# Mutating a nanobody against a YCII-related protein

The target is a YCII-related domain-containing protein from Actinomycetes: MKYLLLAYTSANTWTEEDVSAEEVQRICDFYAQFEKELTESGEWVGSEGLADPSHTRTVRKVGGAPVATDGPYVEAKETLVSFSIVDVASYDRAVEIAARVVDFTGETIEVRPVMQVDFGGDD

The starting binder is a 125-residue nanobody: QVQLVESGGGSVQAGGSLRLSCAASGQTSGIFIVGWFRQAPGKEREGVAALWTSSGSAYYADSVKGRFTVSLDNAKNTVYLQMNSLKPEDTALYYCAALEGHEGYGPPGVTGVYWGQGTQVTVSA

Folding the sequences together gives this model.
């Protein structure tokens, strides 16, 4: 069953000057092991990073017509930065995977089941 | 949306040199780190080197420091791993990985990781 993992973070001020070579290696090592395990278990579907929120436009119906405005729909202190999809046996497994990422990054992850669409039964 | 293809692997005698390439295609503008990893038979994958694409700043594992050098050719969207003074223990399948994200957010700023298929390096005694 597929689950959507939505990652949120607070903006911080670090730059590459603030991140040591050791920290970069630690990040690479984490993602190497994480992706290897989930790919080998068949639980990894994919992920996409999102552009900075300044590139966001919101489209709403106003007075019967669609209207586009700059910026996100909801002002928030935490920013949605990425989404991932995992295909796992249970919700508890999806939460376990998310918890591993939260423990490493300190970001917040929302876990939501993807609605299953079945157009033909067996295949 | 980013595809990575490694090349340049092969067989070489101890003390020899090889240069690996990691060619990136697709939407590469969000890639801020490229890393090299290797996996020997029966062992876990380990990080070898990493490069910040904006500055060219590099990190190396202790086992390869002074022997390996990572570099970037922006015009070709290609990262190189120059491997000198090769040892039999460097024998492995070598992978590149690209980290996509918002480098200003620190580790939480990593929004995606892309991997190549790997290229074999064999170093005979």
């Amino acid at each position: 069953m597929k689950y959507l993992l939505l990652a949120y973070t607070s903006a911080n001020t670090w730059t590459e000057e603030d991140v040591s070579a050791e920290e970069v290696q630690r990040i690479c090592d984490f993602y190497a092991q994480f992706e290897k395990e989930l790919t080998e278990s068949g639980e990894w579907v994919g992920s996409e990073g999102l552009a900075d929120p300044s590139h966001t436009r919101t489209v709403r119906k106003v007075g019967g017509a669609p209207v586009a405005t700059d910026g996100p729909y909801v002002e928030a202190k935490e920013t949605l930065v990425s989404f991932s999809i995992v295909d796992v046996a249970s919700y508890d497994r999806a939460v376990e995977i998310a918890a591993r990422v939260v423990d490493f990054t300190g970001e917040t992850i929302e876990v939501r089941p993807v609605m299953q669409v079945d157009f033909g039964g067996d295949d | 949306q980013v595809q990575l293809v490694e090349s340049g692997g092969g067989s070489v005698q101890a003390g020899g040199s090889l240069r690996l390439s990691c060619a990136a295609s697709g939407q590469t503008s969000g890639i801020f780190i490229v890393g090299w990893f290797r996996q020997a038979p029966g062992k876990e994958r380990e990080g070898v080197a990493a490069l910040w694409t904006s500055s060219g700043s590099a990190y190396y594992a202790d086992s390869v420091k002074g022997r390996f050098t990572v570099s970037l050719d922006n015009a070709k969207n290609t990262v190189y791993l120059q491997m000198n003074s090769l040892k039999p223990e460097d024998t492995a399948l070598y992978y590149c990985a690209a980290l996509e994200g918002h480098e200003g957010y620190g580790p939480p700023g990593v929004t995606g990781v892309y991997w190549g298929q790997g290229t074999q390096v064999t170093v005979s005694a």

The site combines a helical surface (the target's Val24, Ile27, Cys28 and Tyr31), strands (Thr9, Glu48, Gly49, Val81 and Ser82) and a stretch from Ala11 to Val19 that includes Trp14 and Glu16. The nanobody's longest binding loop, CDR3, spans all three, while CDR1, CDR2 and the framework meet the helical surface or the region around Glu16. Numbering is sequential along each chain, with no antibody scheme.

Every structure and outcome here is a computed prediction, not a laboratory measurement. Each variant is built on the best design so far and compared with it.

## Leu99→Trp, Tyr105→Phe and Thr111→Leu

In CDR3, Leu99 rests on the target's Ile27 and Cys28, and Thr111 on Gly49 and Ser82. The binder's Tyr105 lies against Thr9, Ala11 and Val81, with a backbone hydrogen bond to Asn12. Mutating all three is predicted to weaken binding. No reliable pose emerges, so crowding by tryptophan or leucine is only a guess.

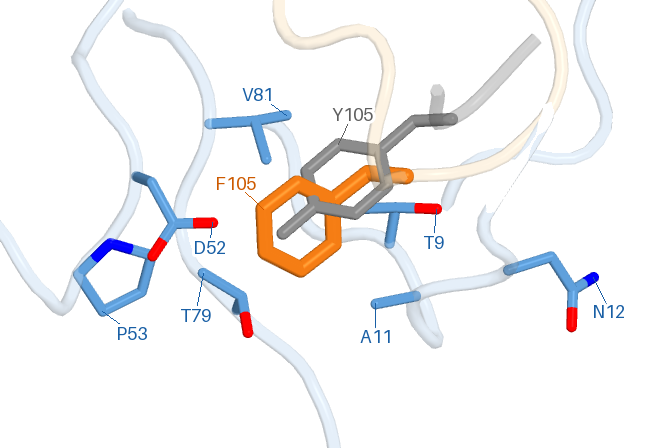
Tyr105→Phe near the target's Thr9, Ala11, Asn12 and Val81, with the old side chain gray, the new one orange and target residues blue. In every panel, a dashed line is a polar contact in that particular model; the text goes by what most predictions agree on, which may be fewer bonds.

## Gly104→Ala and Gly112→Arg

Gly104 only grazes the target's Asn12, and Gly112, also in CDR3, has no lasting contact. This variant is expected to be a stronger binder and becomes the best design so far. Ala104 brushes the target's Ala11, Asn12 and Trp14, while Arg112 forms a salt bridge with Glu48 and a hydrogen bond to Ser47's backbone. Charge pairing may help, as may replacing flexible glycines, but neither mutation is tested alone.

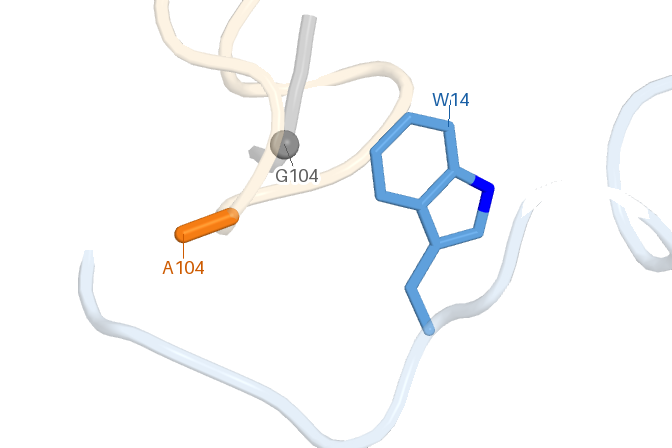
Gly104→Ala beside the target's Trp14.

## Phe32→Met, Ala104→Arg and Thr111→Val

Phe32 in CDR1 leans on the target's Trp14, Ala104 skims the same loop, and Thr111 touches Gly49, Val81 and Ser82. Predicted affinity decreases. Met32 still meets Trp14, Arg104 reaches the target's Asp52, and Val111 loses Val81. The binder's His102 also loses its hydrogen bond to the backbone of target Leu50. These losses may outweigh contacts gained elsewhere.

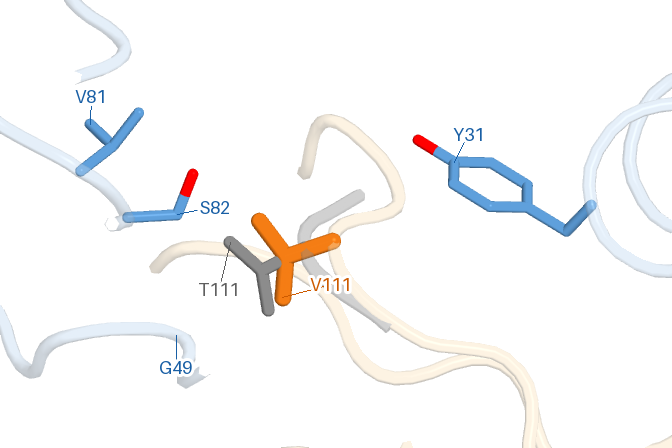
Thr111→Val among the target's Tyr31, Gly49, Val81 and Ser82.

## Ser54→His

Ser54 in CDR2 hydrogen-bonds to the target's Glu16 in the starting design, but has no persistent partner in the best design so far. Histidine leaves predicted affinity essentially unchanged and is not kept. It finds no partner either, which probably explains the indifference.

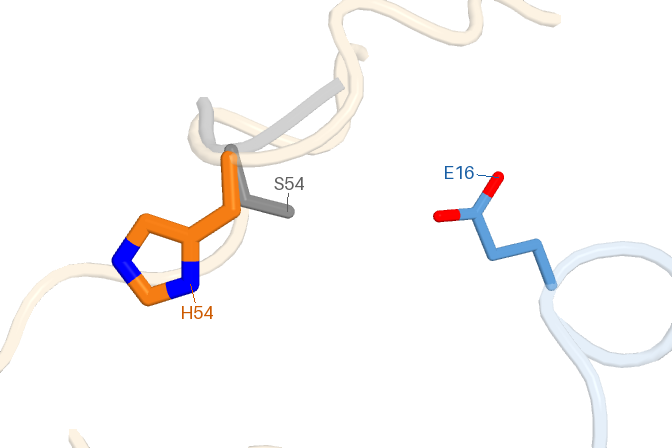
Ser54→His near the target's Glu16.

## Val113→Asp

Val113, late in CDR3, sits against the target's Cys28 and Tyr31. With aspartate, the design is expected to be a much weaker binder. The model cannot place it with confidence. A likely reason is that a carboxylate must shed water to occupy this nonpolar patch, with little to gain in return.

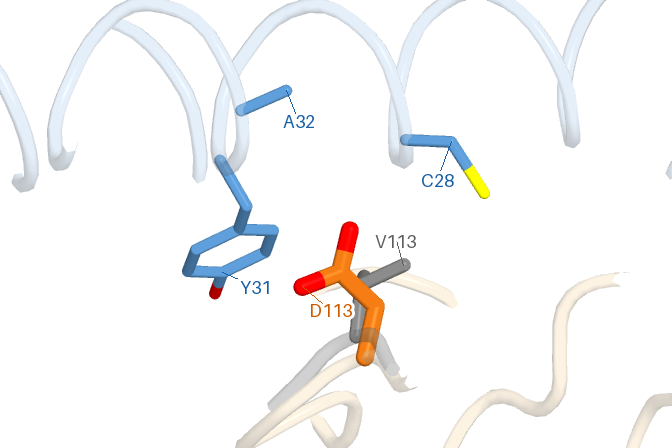
Val113→Asp by the target's Cys28, Tyr31 and Ala32.

## Trp52→Phe and Arg112→Gly

Trp52 in CDR2 contacts the target's Trp14, Glu16 and Val19, while Arg112 holds Ser47 and Glu48. The variant comes out about level in the prediction and is set aside. Phe52 keeps the same neighbours, Gly112 loses its partners, and the binder's Tyr105 gains target Thr79. Either the salt bridge matters less than it appears to, or the other changes offset its loss.

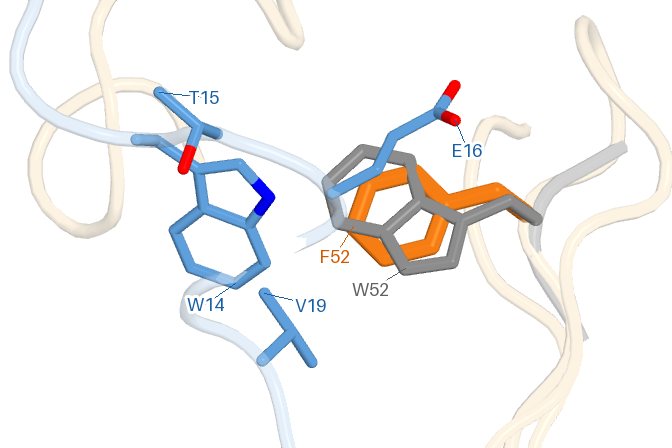
Trp52→Phe against the target's Trp14, Thr15, Glu16 and Val19.

## Tyr105→Phe and Pro107→Phe

Tyr105 covers the target's Thr9, Ser10, Ala11 and Val81 and bonds through its backbone to Asn12. Nearby in CDR3, Pro107 meets the target's Trp14, Val19 and Ile27. The pair is predicted to weaken binding. Phe105 keeps its packing and adds Thr79 but loses the Asn12 bond, while Phe107 leaves Trp14 and reaches Glu23 and Val24. Swapping a rigid proline for a bulky ring may reshape the loop.

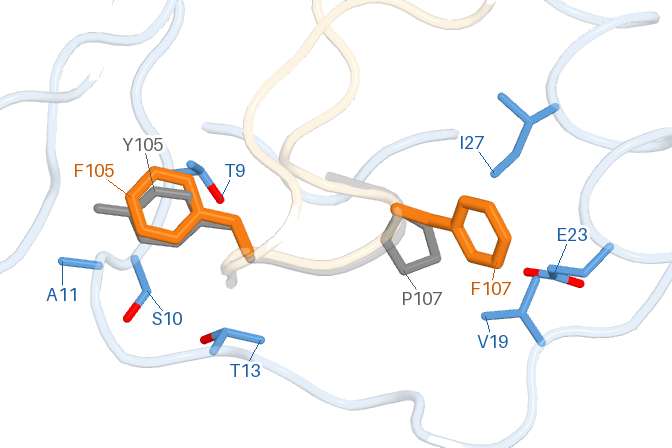
Tyr105→Phe and Pro107→Phe with the target's Thr9, Ala11, Val19, Glu23 and Ile27.

## Ser54→Pro and Val113→Pro

Ser54 has no stable contact, whereas Val113 touches the target's Cys28 and Tyr31. By the model, this variant is less likely to bind. Pro54 remains unengaged, Pro113 keeps only Tyr31, and the pose shifts. The binder's Val110 loses the helix, and its Glu100 approaches the like-charged Glu48 of the target. Proline restricts backbone geometry, so either mutation could be displacing the loops.

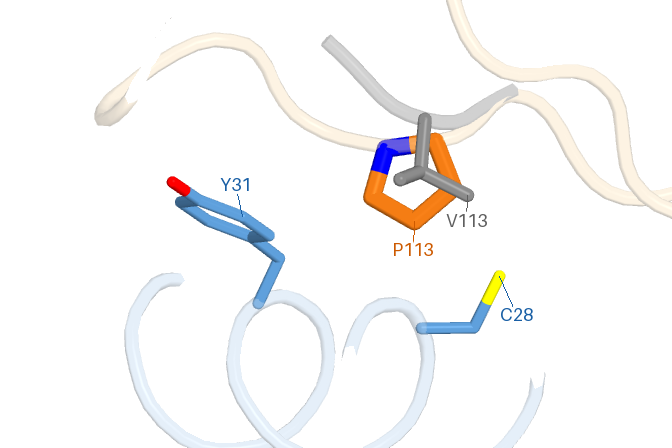
Val113→Pro beside the target's Cys28 and Tyr31.

## Val110→Ala

Val110 in CDR3 nestles against the target's Ile27 and Tyr31, and its backbone hydrogen-bonds to Tyr31. Predicted affinity decreases with alanine. The hydrogen bond survives but the packing disappears. Because this mutation stands alone, it suggests that valine's branched side chain usefully fills space against the helix.

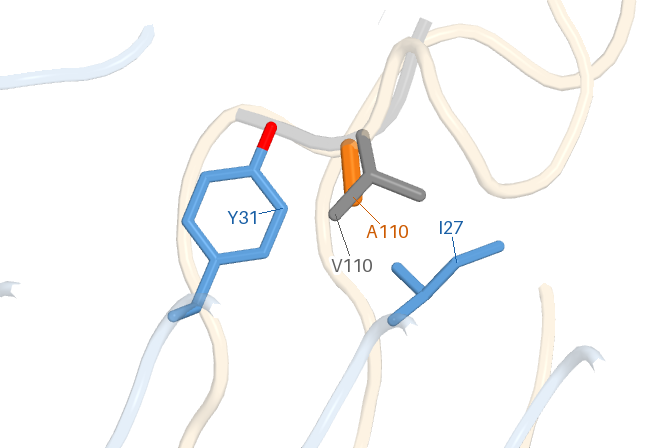
Val110→Ala next to the target's Ile27 and Tyr31.

## Phe32→Tyr, Tyr105→Arg and Val110→Ala

Phe32 contacts the target's Trp14, Tyr105 spans Thr9 to Asn12 and Val81, and Val110 meets Ile27 and Tyr31. The combination comes out behind in the prediction. Tyr32 loses Trp14 and Ala110 loses Ile27. Arg105 keeps Val81, hydrogen-bonds to Ser82 and forms a salt bridge with target Glu107, but abandons Thr9 to Asn12. The new polar contacts apparently cannot repay the lost packing, though Val110→Ala is already unfavorable alone.

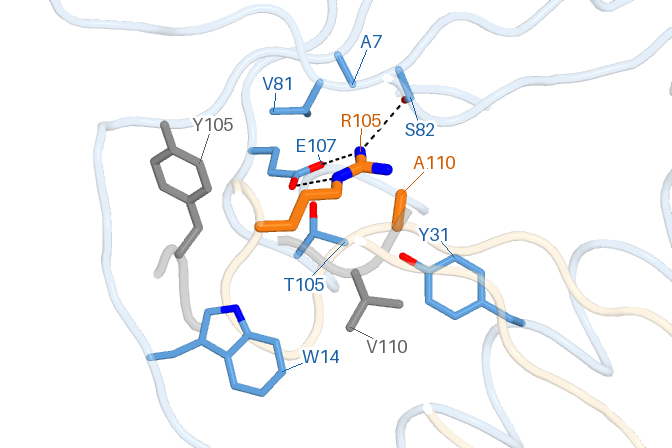
Tyr105→Arg and Val110→Ala amid the target's Tyr31, Val81, Ser82 and Glu107.

## Phe32→Met and Ala50→Leu

Phe32 rests on the target's Trp14, and Ala50 in CDR2 on Val24. This variant is expected to be a weaker binder. The binder's Leu50 keeps Val24 and adds target Ala21, but Met32 no longer holds Trp14. Lost aromatic packing or extra bulk against the helix could be responsible.

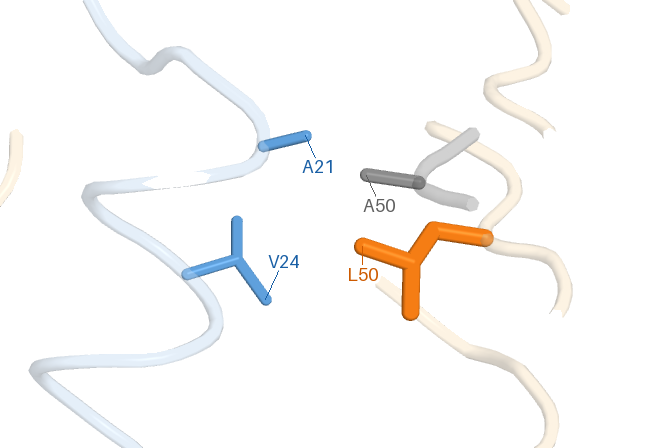
Ala50→Leu facing the target's Ala21 and Val24.

## Pro108→His

Pro108 in CDR3 makes only glancing contact with the target's Thr9, Thr105 and Glu107. With histidine, predicted binding holds about steady, and the proline stays. His108 lies against Thr105 and hydrogen-bonds to its backbone, while the binder's Trp115 loses target Ala32. Gains and losses may simply cancel.

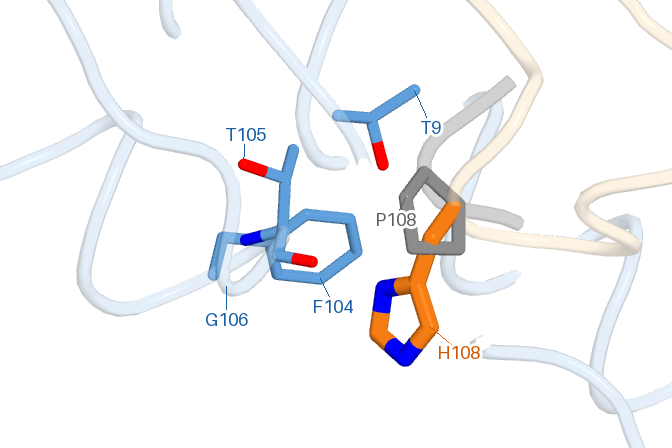
Pro108→His near the target's Thr9, Phe104, Thr105 and Gly106.

## Ala104→Leu

Ala104 lightly touches the target's Ala11, Asn12 and Trp14. Leucine comes out neither ahead nor behind in the prediction and is not adopted. Its backbone hydrogen-bonds to that of Asn12, but the larger side chain finds no packing, so added hydrophobic bulk seems to offer little here.

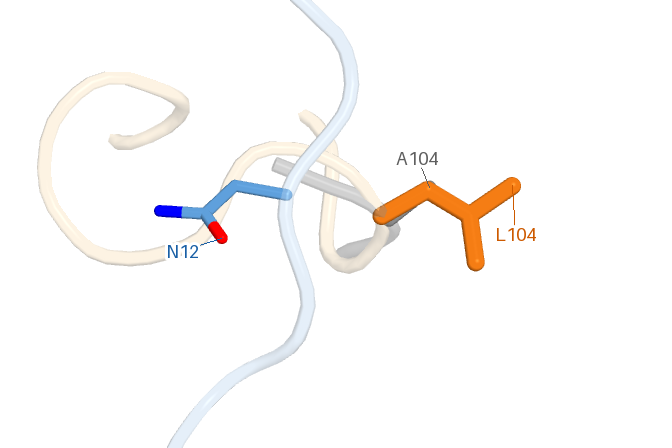
Ala104→Leu beside the target's Asn12.

## Val110→Arg and Thr111→Ile

Val110 lies on the target's Ile27 and Tyr31, and Thr111 on Gly49, Val81 and Ser82. Predicted affinity decreases sharply, and no dependable pose remains. A long, charged arginine plausibly fits poorly where valine sat, though isoleucine's extra bulk may contribute.

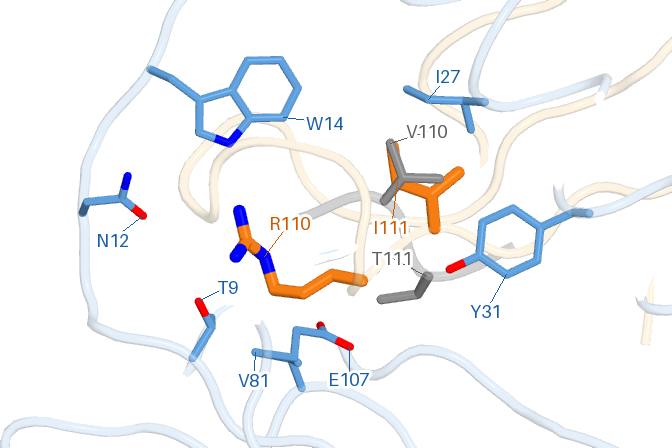
Val110→Arg and Thr111→Ile with the target's Trp14, Ile27, Tyr31 and Val81.

## Trp52→Arg

Trp52 lies across the target's Trp14, Glu16 and Val19. Arginine is predicted to strengthen binding, making this the best design so far. Arg52 still packs against Trp14 and now hydrogen-bonds to its backbone, as does the backbone of the binder's Glu103. The binder's Tyr59 and Tyr105 gain target Ser20 and Thr79, respectively. Arginine's long, flexible side chain probably suits this loop because it can both pack and donate hydrogen bonds to exposed carbonyls.

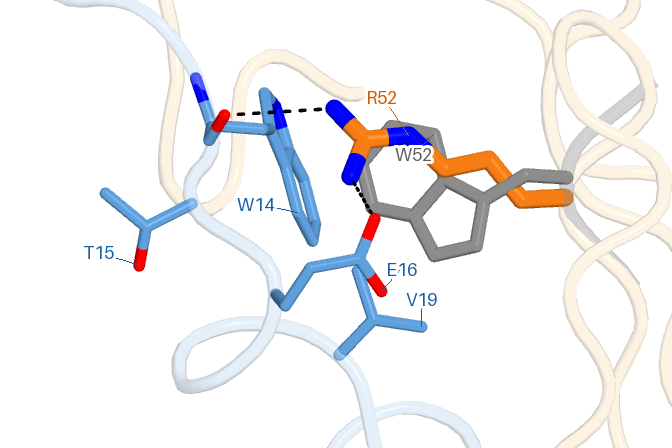
Trp52→Arg alongside the target's Trp14, Thr15, Glu16 and Val19.

## Ser57→Lys, Tyr59→Ala and Ala104→Asn

In CDR2, Ser57 just reaches the target's Glu16, while Tyr59 hydrogen-bonds to Glu16 and touches Val19 and Ser20. Ala104 now shares a backbone hydrogen bond with target Asn12. The variant comes out ahead in the prediction, and all three mutations are kept. Lys57 forms a salt bridge with Glu16, Ala59 retains only Ser20, and Asn104 adds a hydrogen bond to Thr13. The binder's Arg52 also reaches the backbone of target Thr15. Better polar pairing is a plausible cause, though no single mutation can be credited.

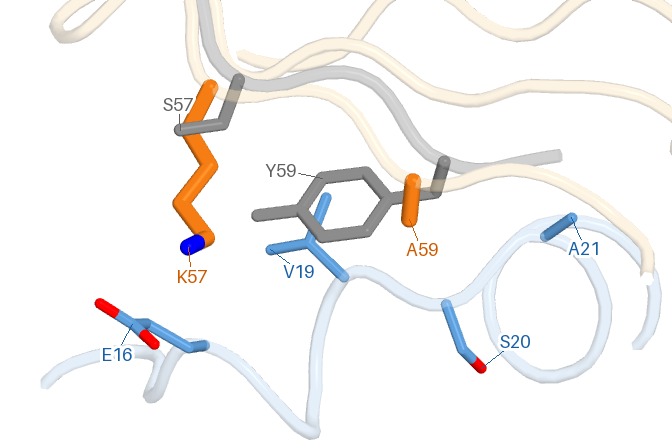
Tyr59→Ala and Ser57→Lys near the target's Glu16, Val19, Ser20 and Ala21.

## The final design

The best design overall carries Trp52→Arg, Ser57→Lys, Tyr59→Ala, Gly104→Asn and Gly112→Arg: QVQLVESGGGSVQAGGSLRLSCAASGQTSGIFIVGWFRQAPGKEREGVAALRTSSGKAAYADSVKGRFTVSLDNAKNTVYLQMNSLKPEDTALYYCAALEGHENYGPPGVTRVYWGQGTQVTVSA

It is expected to be a much stronger binder than the starting nanobody, although the modelled interface is only moderately confident.

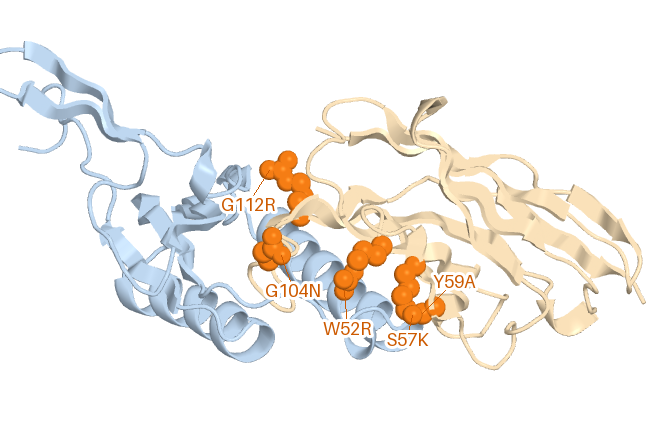
The final complex, with the target pale blue, the binder pale orange and side chains that differ from the start as orange spheres.

## What this target wants from a binder

The predictions favor compact, nonpolar side chains against the target's Ile27, Cys28 and Tyr31, especially the binder's Val110 and Val113. Leu99 and framework Phe37 extend that packing. They also favor keeping Phe32 and Pro107 against target Trp14, Tyr105 over Thr9 to Ala11, and Thr111 against the strands, although these positions are only changed in combination.

Along the target's Asn12 to Glu16, the predictions favor polar partners. Arg52 has the clearest support, while Lys57 and Asn104 are supported as part of a group. Arg112 complements target Glu48 but may be dispensable.

By the model, the changes to avoid are a negative charge at binder position 113, shrinking Val110 and, less certainly, arginine at 110 or proline at 113. Simply enlarging the loosely engaged side chains at 54, 104 or 108 need not bring any predicted gain.